# Side-chain chemistry at a nanobody interface with an AlpA family regulator

The site on this AlpA family transcriptional regulator from *Simplicispira suum* posed a mixed chemical problem. Its helices and loops placed nonpolar side chains among positive charges and exposed backbone groups, so a binder had to cover greasy surface while satisfying polar neighbours. All structures and binding effects described here were computed, and none was measured.

Target sequence: MKSHPPEPPSRPITSFPPGALVRTSDICRDPRRGYAGILPIDRSTWHRWVKSGKAPAGRCLAGTSTRVWEIEVVRSLGTMQ

Starting nanobody: EVQLVESGGGLVQAGGSLRLSCAASGRTSSIYSIGWFRQAPGKERTFVARIIFSIDYTYYADSVKGRFTISRDNAKNTVYLQMNSLKPEDTAIYYCAALVGPSFSDEFDYWGQGTQVTVSS

In silico complex, binder last:
Amino acid sequence: MKSHPPEPPSRPITSFPPGALVRTSDICRDPRRGYAGILPIDRSTWHRWVKSGKAPAGRCLAGTSTRVWEIEVVRSLGTMQ
Amino acid sequence: EVQLVESGGGLVQAGGSLRLSCAASGRTSSIYSIGWFRQAPGKERTFVARIIFSIDYTYYADSVKGRFTISRDNAKNTVYLQMNSLKPEDTAIYYCAALVGPSFSDEFDYWGQGTQVTVSS
């Protein structure tokens, strides 16, 4: 199947203002959906980082099972040298 | 070429306090983050606390929240772990570890030698 020009990511990174809360689906790349992610890592890597303390555990939004992180913290984990 | 040296460990009664220090030397301006980990006898090393320098952000393992505080002194290239309300379960060798650049692996770049903390009941 020939697709059109690449679709934009489902949520562009520039749509995350200061203080934004982001989910694992926002954080992680997803090549099947053409999404680059805030970090260039997949969900399994993110989960290992949370378990090991390389990333904070996040918190659940009240009354939901949705776990979120502050955008500034997530960006800080991907600082390039 | 970063070296980390922990100090401040010792023997303390339950309910007491200790402050651990992690002194960094070498290319300290490249350090992005320092974390504390601990390893009890016969157990895996586990996360305790971390500070991310660029955003001055700290976070903790659930088992130490409200009792331990991580902080830093930029002038001395030193990160501290203030440990209050100590319990026998906190007995372990405590290590500090540093990240100096982007790392998508599960490992920290540099580790100290460890300092023993023993909490008697």

Residues were numbered sequentially along each chain, without an antibody numbering scheme. Each round modified the best design so far and was compared with it.

## 1. Position 59

Threonine in place of Tyr59 in the binder's CDR2 was predicted to weaken binding greatly. The tyrosine had lain against target Gly53, Ala55 and Pro56 and hydrogen-bonded to the backbone of Gly53 and Lys54. The variant had no reliable pose, perhaps because threonine was too short to cover this loop, and it was discarded.

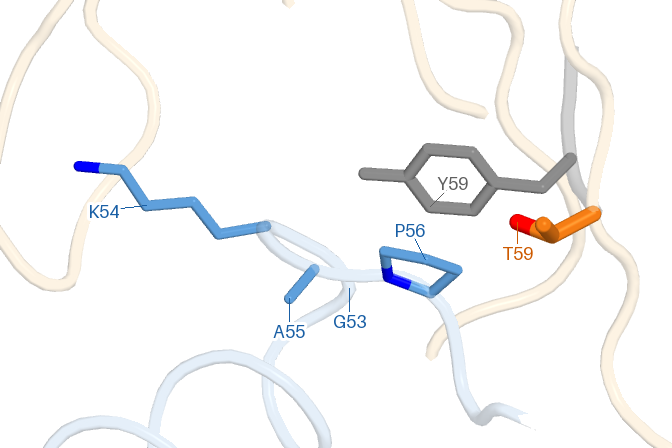
Threonine (orange) in place of Tyr59 (gray), with target Gly53, Lys54, Ala55 and Pro56 (blue). The close-ups each come from a single predicted structure, whose polar contacts are dashed; some don't hold up in repeat predictions, and the text doesn't count them.

## 2. Position 102

With glycine in place of Pro102 in CDR3, the nanobody was computed to bind about as tightly as before. Proline's packing against target Thr79 and Met80 gave way to a main-chain hydrogen bond with Met80, and binder Leu99 met target Lys54. These changes may have offset one another. Proline stayed.

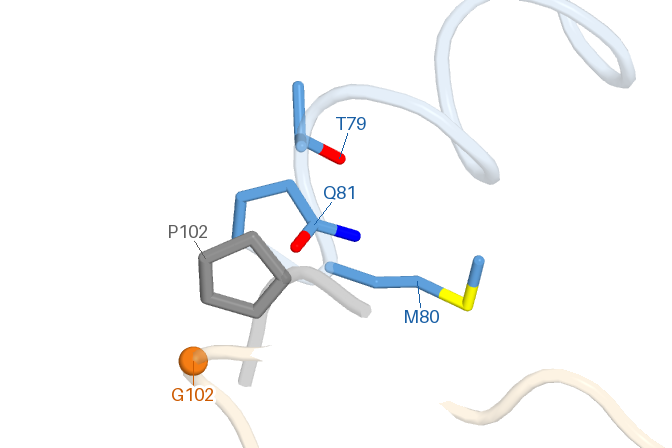
Glycine in place of Pro102, with target Thr79, Met80 and Gln81.

## 3. Position 32

Histidine in place of Tyr32 in CDR1 greatly increased predicted affinity. The smaller ring kept the hydrogen bond to the backbone of target Ser76 but no longer packed against Ser76 or Thr79. Binder Tyr59 also lost its bond to target Lys54. These losses did not explain the gain, but the variant became the best design so far.

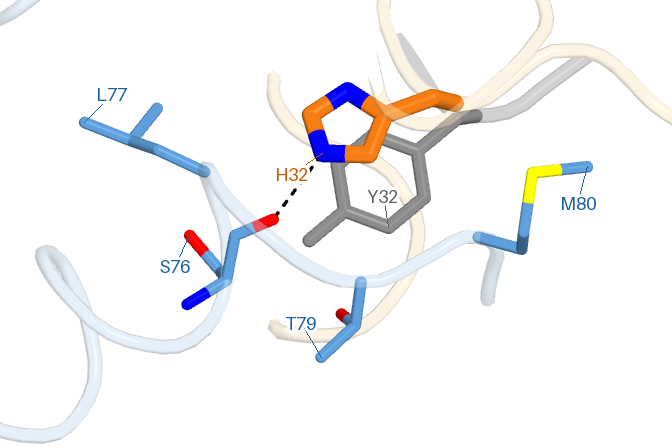
Histidine in place of Tyr32, with target Ser76, Leu77, Thr79 and Met80.

## 4. Position 34

The modelled effect of methionine in place of Ile34 in CDR1 was to leave binding essentially as it was. Neither hydrophobic side chain touched the target consistently, which probably accounted for the tolerance. The mutation was not kept.

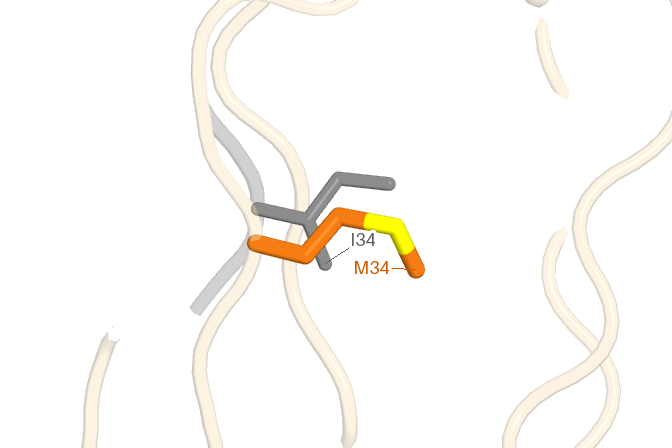
Methionine in place of Ile34, with no target residue close enough to be drawn.

## 5. Position 57

Valine in place of Tyr57 in CDR2 seemed, in the predictions, to diminish affinity sharply. The tyrosine had rested on target Pro56 and Val73, and the variant could not be placed with confidence. Although hydrophobic, valine probably lacked the reach and flat face needed to cover both. Tyrosine was retained.

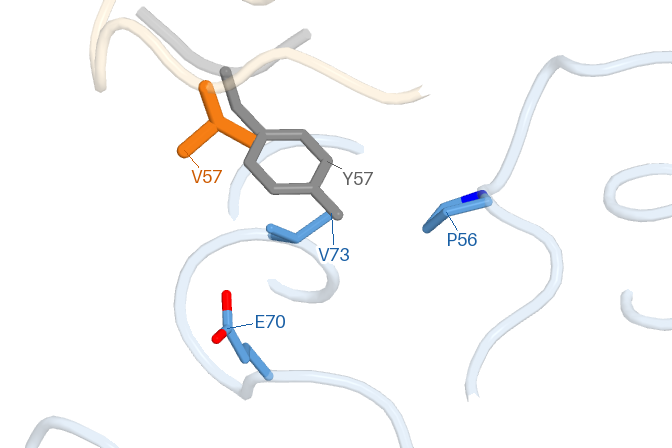
Valine in place of Tyr57, with target Pro56, Glu70 and Val73.

## 6. Position 105

Valine in place of Ser105 in CDR3 weakened predicted binding and was rejected. Both residues hydrogen-bonded to target Lys54 through their own backbone, so the contacts did not account for the loss. A branched, nonpolar side chain may have suited the loop less well than a small polar one.

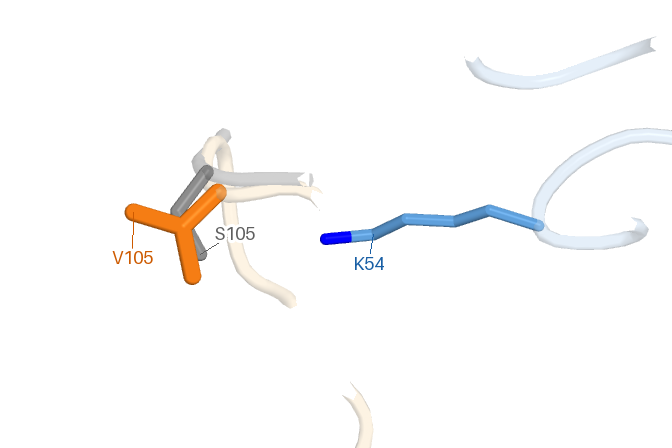
Valine in place of Ser105, with target Lys54.

## 7. Position 104

Once tyrosine was introduced in place of Phe104 in CDR3, the nanobody became a tighter binder in the model. The ring still lay against target Pro40, Trp49 and Gly78, and a hydrogen bond formed to the Thr79 backbone. Contact with Ile41 lapsed, as did that between binder Pro102 and target Met80. The added hydroxyl may have suited the polar rim of this hydrophobic patch. The mutation was carried forward.

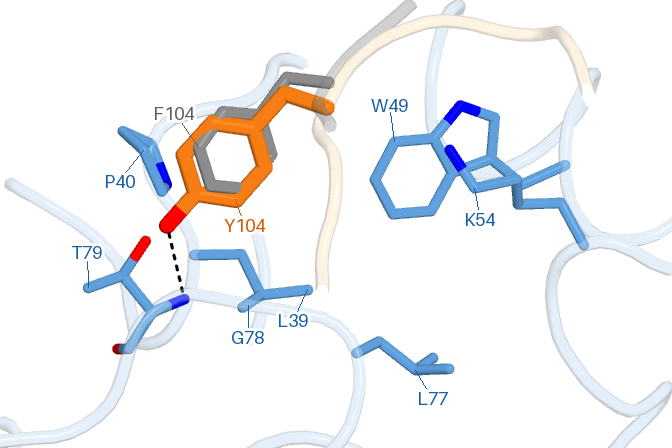
Tyrosine in place of Phe104, with target Pro40, Trp49, Gly78, Thr79 and nearby residues.

## 8. Position 59

Valine in place of Tyr59 greatly decreased computed affinity. The tyrosine had covered target Gly53, Ala55 and Pro56 while bonding to the Gly53 backbone. Like threonine, valine yielded no dependable pose, suggesting that a short branched residue was inadequate whether polar or not. It was dropped.

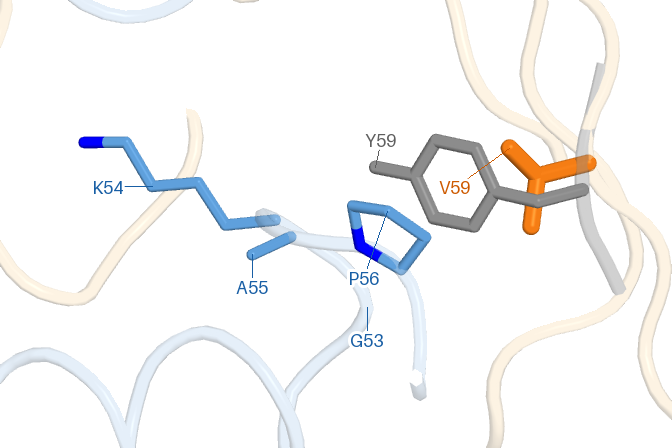
Valine in place of Tyr59, with target Gly53, Lys54, Ala55 and Pro56.

## 9. Positions 104 and 106

The joint effect of methionine in place of Tyr104 and glutamine in place of Asp106, both in CDR3, was to weaken predicted binding severely. Methionine kept target Pro40 and Gly78 but lost Trp49 and the bond to Thr79. Aspartate had formed a salt bridge with target Arg48 and a hydrogen bond with Trp49. Neutral glutamine instead packed against Trp49 and Lys54 and bonded to the Leu77 backbone.

The backbones of binder Ser103 and Ser105 also released target Lys54, although binder Pro102 regained Met80. This round could not apportion the loss between the mutations, and neither was kept.

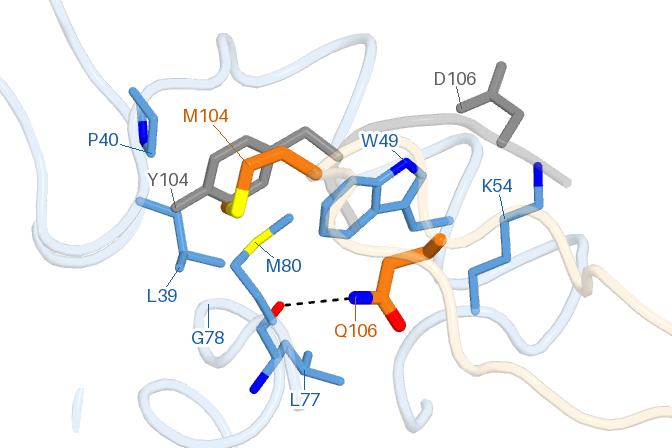
Methionine in place of Tyr104 and glutamine in place of Asp106, with target Pro40, Trp49, Lys54, Leu77, Gly78 and nearby residues.

## 10. Positions 55 and 103

Glycine in place of both Ile55 in CDR2 and Ser103 in CDR3 appeared to diminish modelled affinity greatly. Isoleucine had packed against target Val73 and Ser76, and the serine backbone had bonded to Lys54. No trustworthy pose remained. Lost packing, looser loops or both could have been responsible, and the pair was discarded.

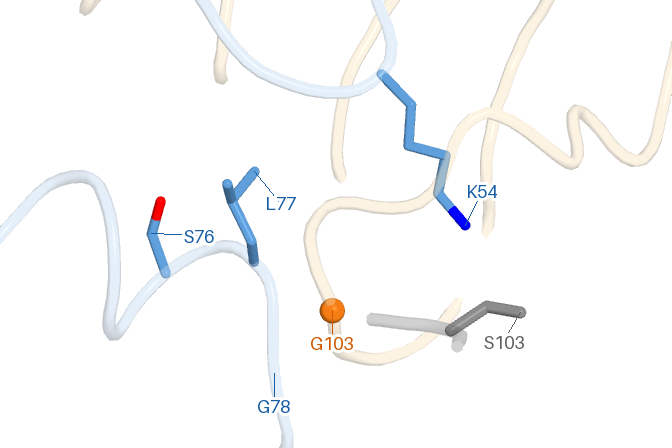
Glycine in place of Ser103, overlaid on the earlier design's pose, with target Lys54, Ser76, Leu77 and Gly78.

## 11. Positions 54 and 99

Arginine in place of Ser54 in CDR2, together with valine in place of Leu99 in CDR3, was predicted to strengthen binding. Serine had made no lasting contact, whereas the long arginine hydrogen-bonded to target Thr79 and lay against Gln81. Valine packed against target Lys54, which leucine had only grazed.

Binder Phe108 also reached target Lys54 and binder Pro102 regained Met80, while the hydrogen bonds from binder Ser103 and Tyr104 to Lys54 and Thr79, respectively, lapsed. Broader coverage may have explained the gain, though neither mutation could be credited alone. Both entered the best design so far.

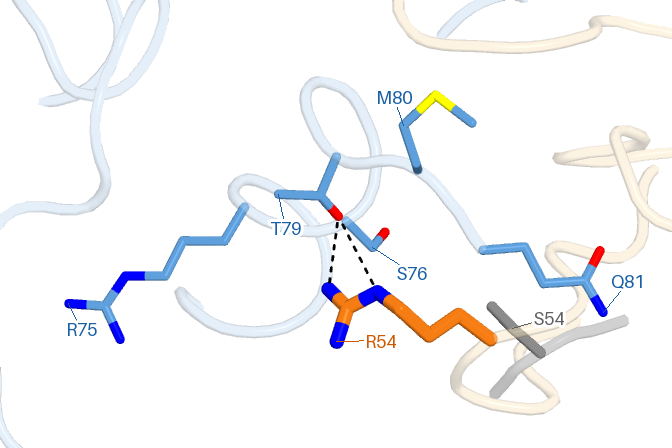
Arginine in place of Ser54, with target Arg75, Ser76, Thr79, Met80 and Gln81.

## 12. Position 50

With serine in place of Arg50 in CDR2, the nanobody became a weaker binder by prediction. Arginine had packed against target Lys54 and bonded to its backbone, whereas serine merely brushed Gly53. Binder Tyr59, Ser105 and Asp106 gained contacts with target Lys54, Trp49 and Arg48, respectively, and Pro102 lost Met80. The gains apparently did not replace arginine's reach, so arginine stayed.

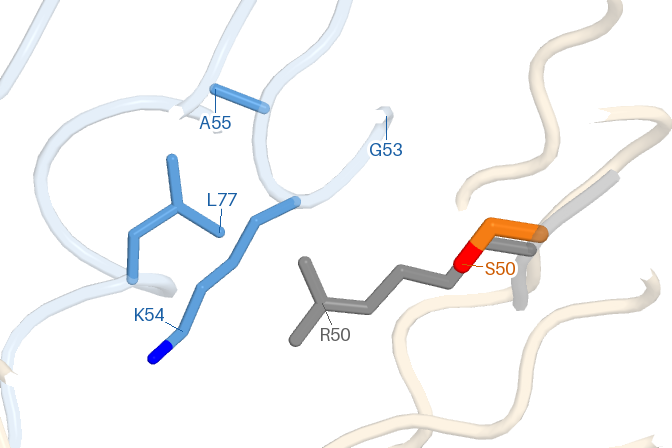
Serine in place of Arg50, with target Gly53, Lys54, Ala55 and Leu77.

## 13. Positions 54 and 57

Leucine in place of Arg54, combined with phenylalanine in place of Tyr57, decreased predicted affinity by a large margin. Leucine touched target Thr79 but could not hydrogen-bond to it, and no longer reached Gln81. Phenylalanine preserved the packing on Pro56 and Val73. The visible losses were at binder position 54, but the missing tyrosine hydroxyl could also have mattered. Neither mutation was adopted.

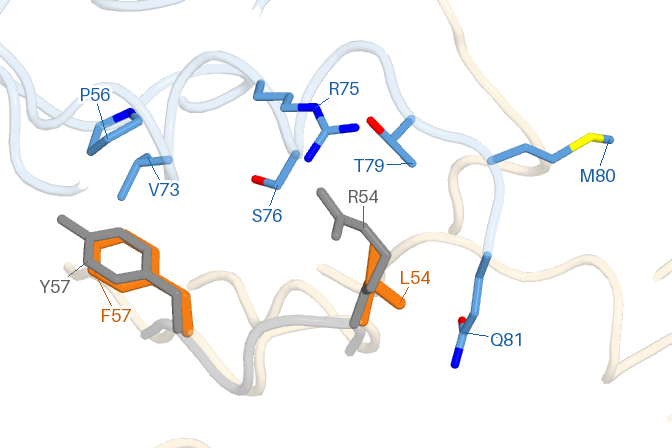
Leucine in place of Arg54 and phenylalanine in place of Tyr57, with target Pro56, Val73, Thr79, Gln81 and nearby residues.

## 14. Position 31

The computed effect of serine in place of Ile31 in CDR1 was to leave binding about the same. Isoleucine had only skimmed target Gln81, and serine skimmed Met80, consistent with a peripheral position. Binder Arg54 lost its hydrogen bond to target Thr79, suggesting that this bond was dispensable. Isoleucine was retained.

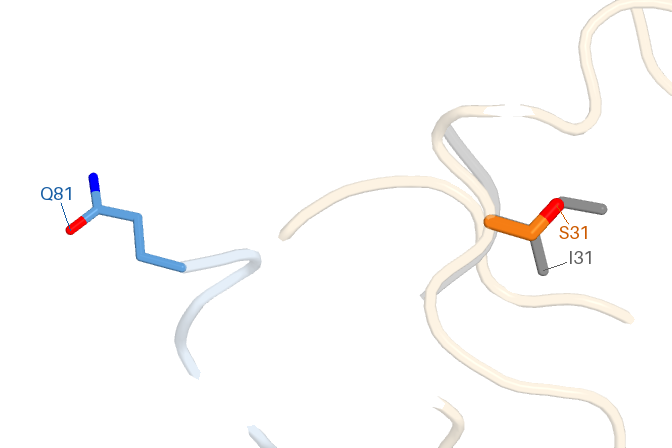
Serine in place of Ile31, with target Gln81.

## 15. Positions 53 and 59

Tyrosine in place of Phe53 and aspartate in place of Tyr59, both in CDR2, seemed to diminish predicted affinity drastically. Phe53 had made no persistent contact, while Tyr59 had covered target Gly53, Ala55 and Pro56. The variant lacked a credible pose and was rejected. Removal of the Tyr59 ring was the likelier cause, given rounds 1 and 8, although it was not isolated here.

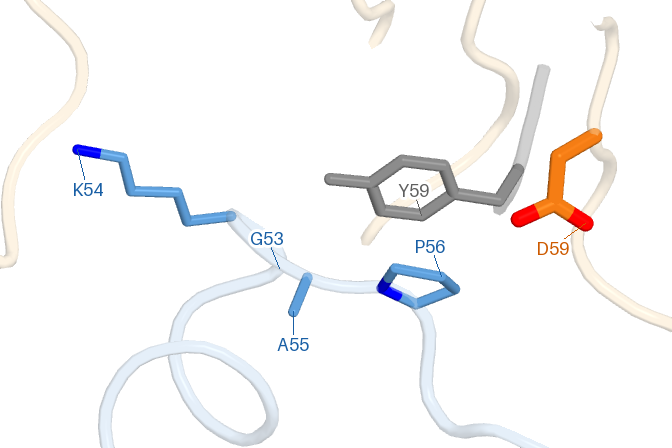
Aspartate in place of Tyr59, with target Gly53, Lys54, Ala55 and Pro56.

## 16. Position 104

Methionine in place of Tyr104 left predicted binding roughly unchanged. It packed against target Pro40 and Trp49 but gave up Ile41 and Gly78, including a hydrogen bond to the Gly78 backbone. Binder His32 gained contact with target Met80. A flexible hydrophobic chain thus appeared sufficient here. This pointed to the Asp106 mutation as the larger liability in round 9, though the parent designs differed. Tyrosine stayed.

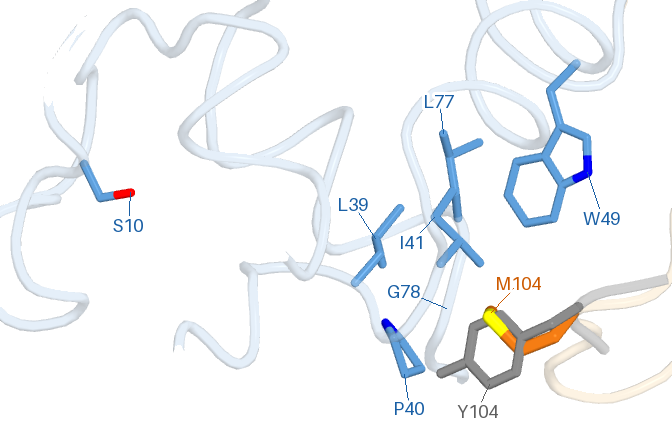
Methionine in place of Tyr104, with target Pro40, Ile41, Trp49, Gly78 and nearby residues.

## 17. Position 57

Once asparagine was introduced in place of Tyr57, the nanobody was expected to be a far weaker binder. As with valine, no convincing pose emerged. A short polar amide was probably a poor match for nonpolar target Pro56 and Val73, and the mutation was discarded.

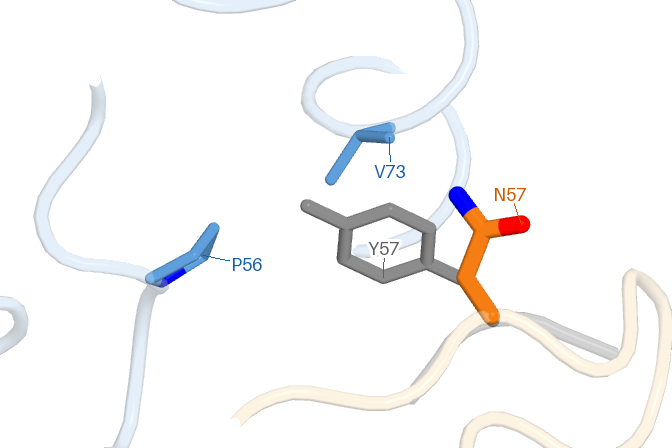
Asparagine in place of Tyr57, overlaid on the earlier design's pose, with target Pro56 and Val73.

## The resulting design

The best design overall came from round 11 and differed from the start by His32, Arg54, Val99 and Tyr104. Its interface was modelled with confidence, and it was predicted to bind far better than the starting nanobody.

Final sequence: EVQLVESGGGLVQAGGSLRLSCAASGRTSSIHSIGWFRQAPGKERTFVARIIFRIDYTYYADSVKGRFTISRDNAKNTVYLQMNSLKPEDTAIYYCAAVVGPSYSDEFDYWGQGTQVTVSS

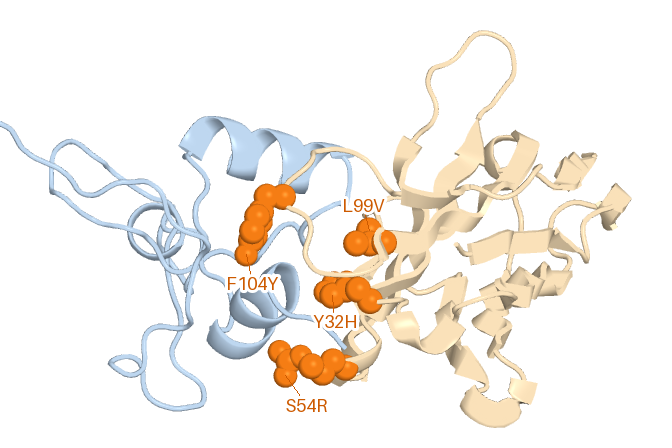
The final complex, with the target in pale blue, the binder in pale orange and side chains that differ from the start as orange spheres.

## What the predictions favored

The predictions favored tyrosines at binder positions 57 and 59, covering the target's Gly53 to Pro56 loop and Val73. Every variant with a smaller, nonaromatic residue at either position lost its pose. They also favored histidine over tyrosine at 32, beside target Ser76, and the long Arg50 for reaching the target's Lys54 backbone.

In CDR3, tyrosine or methionine at 104 suited target Pro40 and Trp49, and serine was preferred to valine at 105. Aspartate at 106, opposite target Arg48, appeared worth keeping, on indirect evidence. Arg54 and Val99 were favored as a pair, while positions 31, 34 and 102 tolerated the substitutions tried.

The changes to avoid, according to the predictions, were shrinking Tyr57, Tyr59 or Arg50, placing glycine at both 55 and 103, and replacing Arg54 and Tyr57 together with purely nonpolar side chains.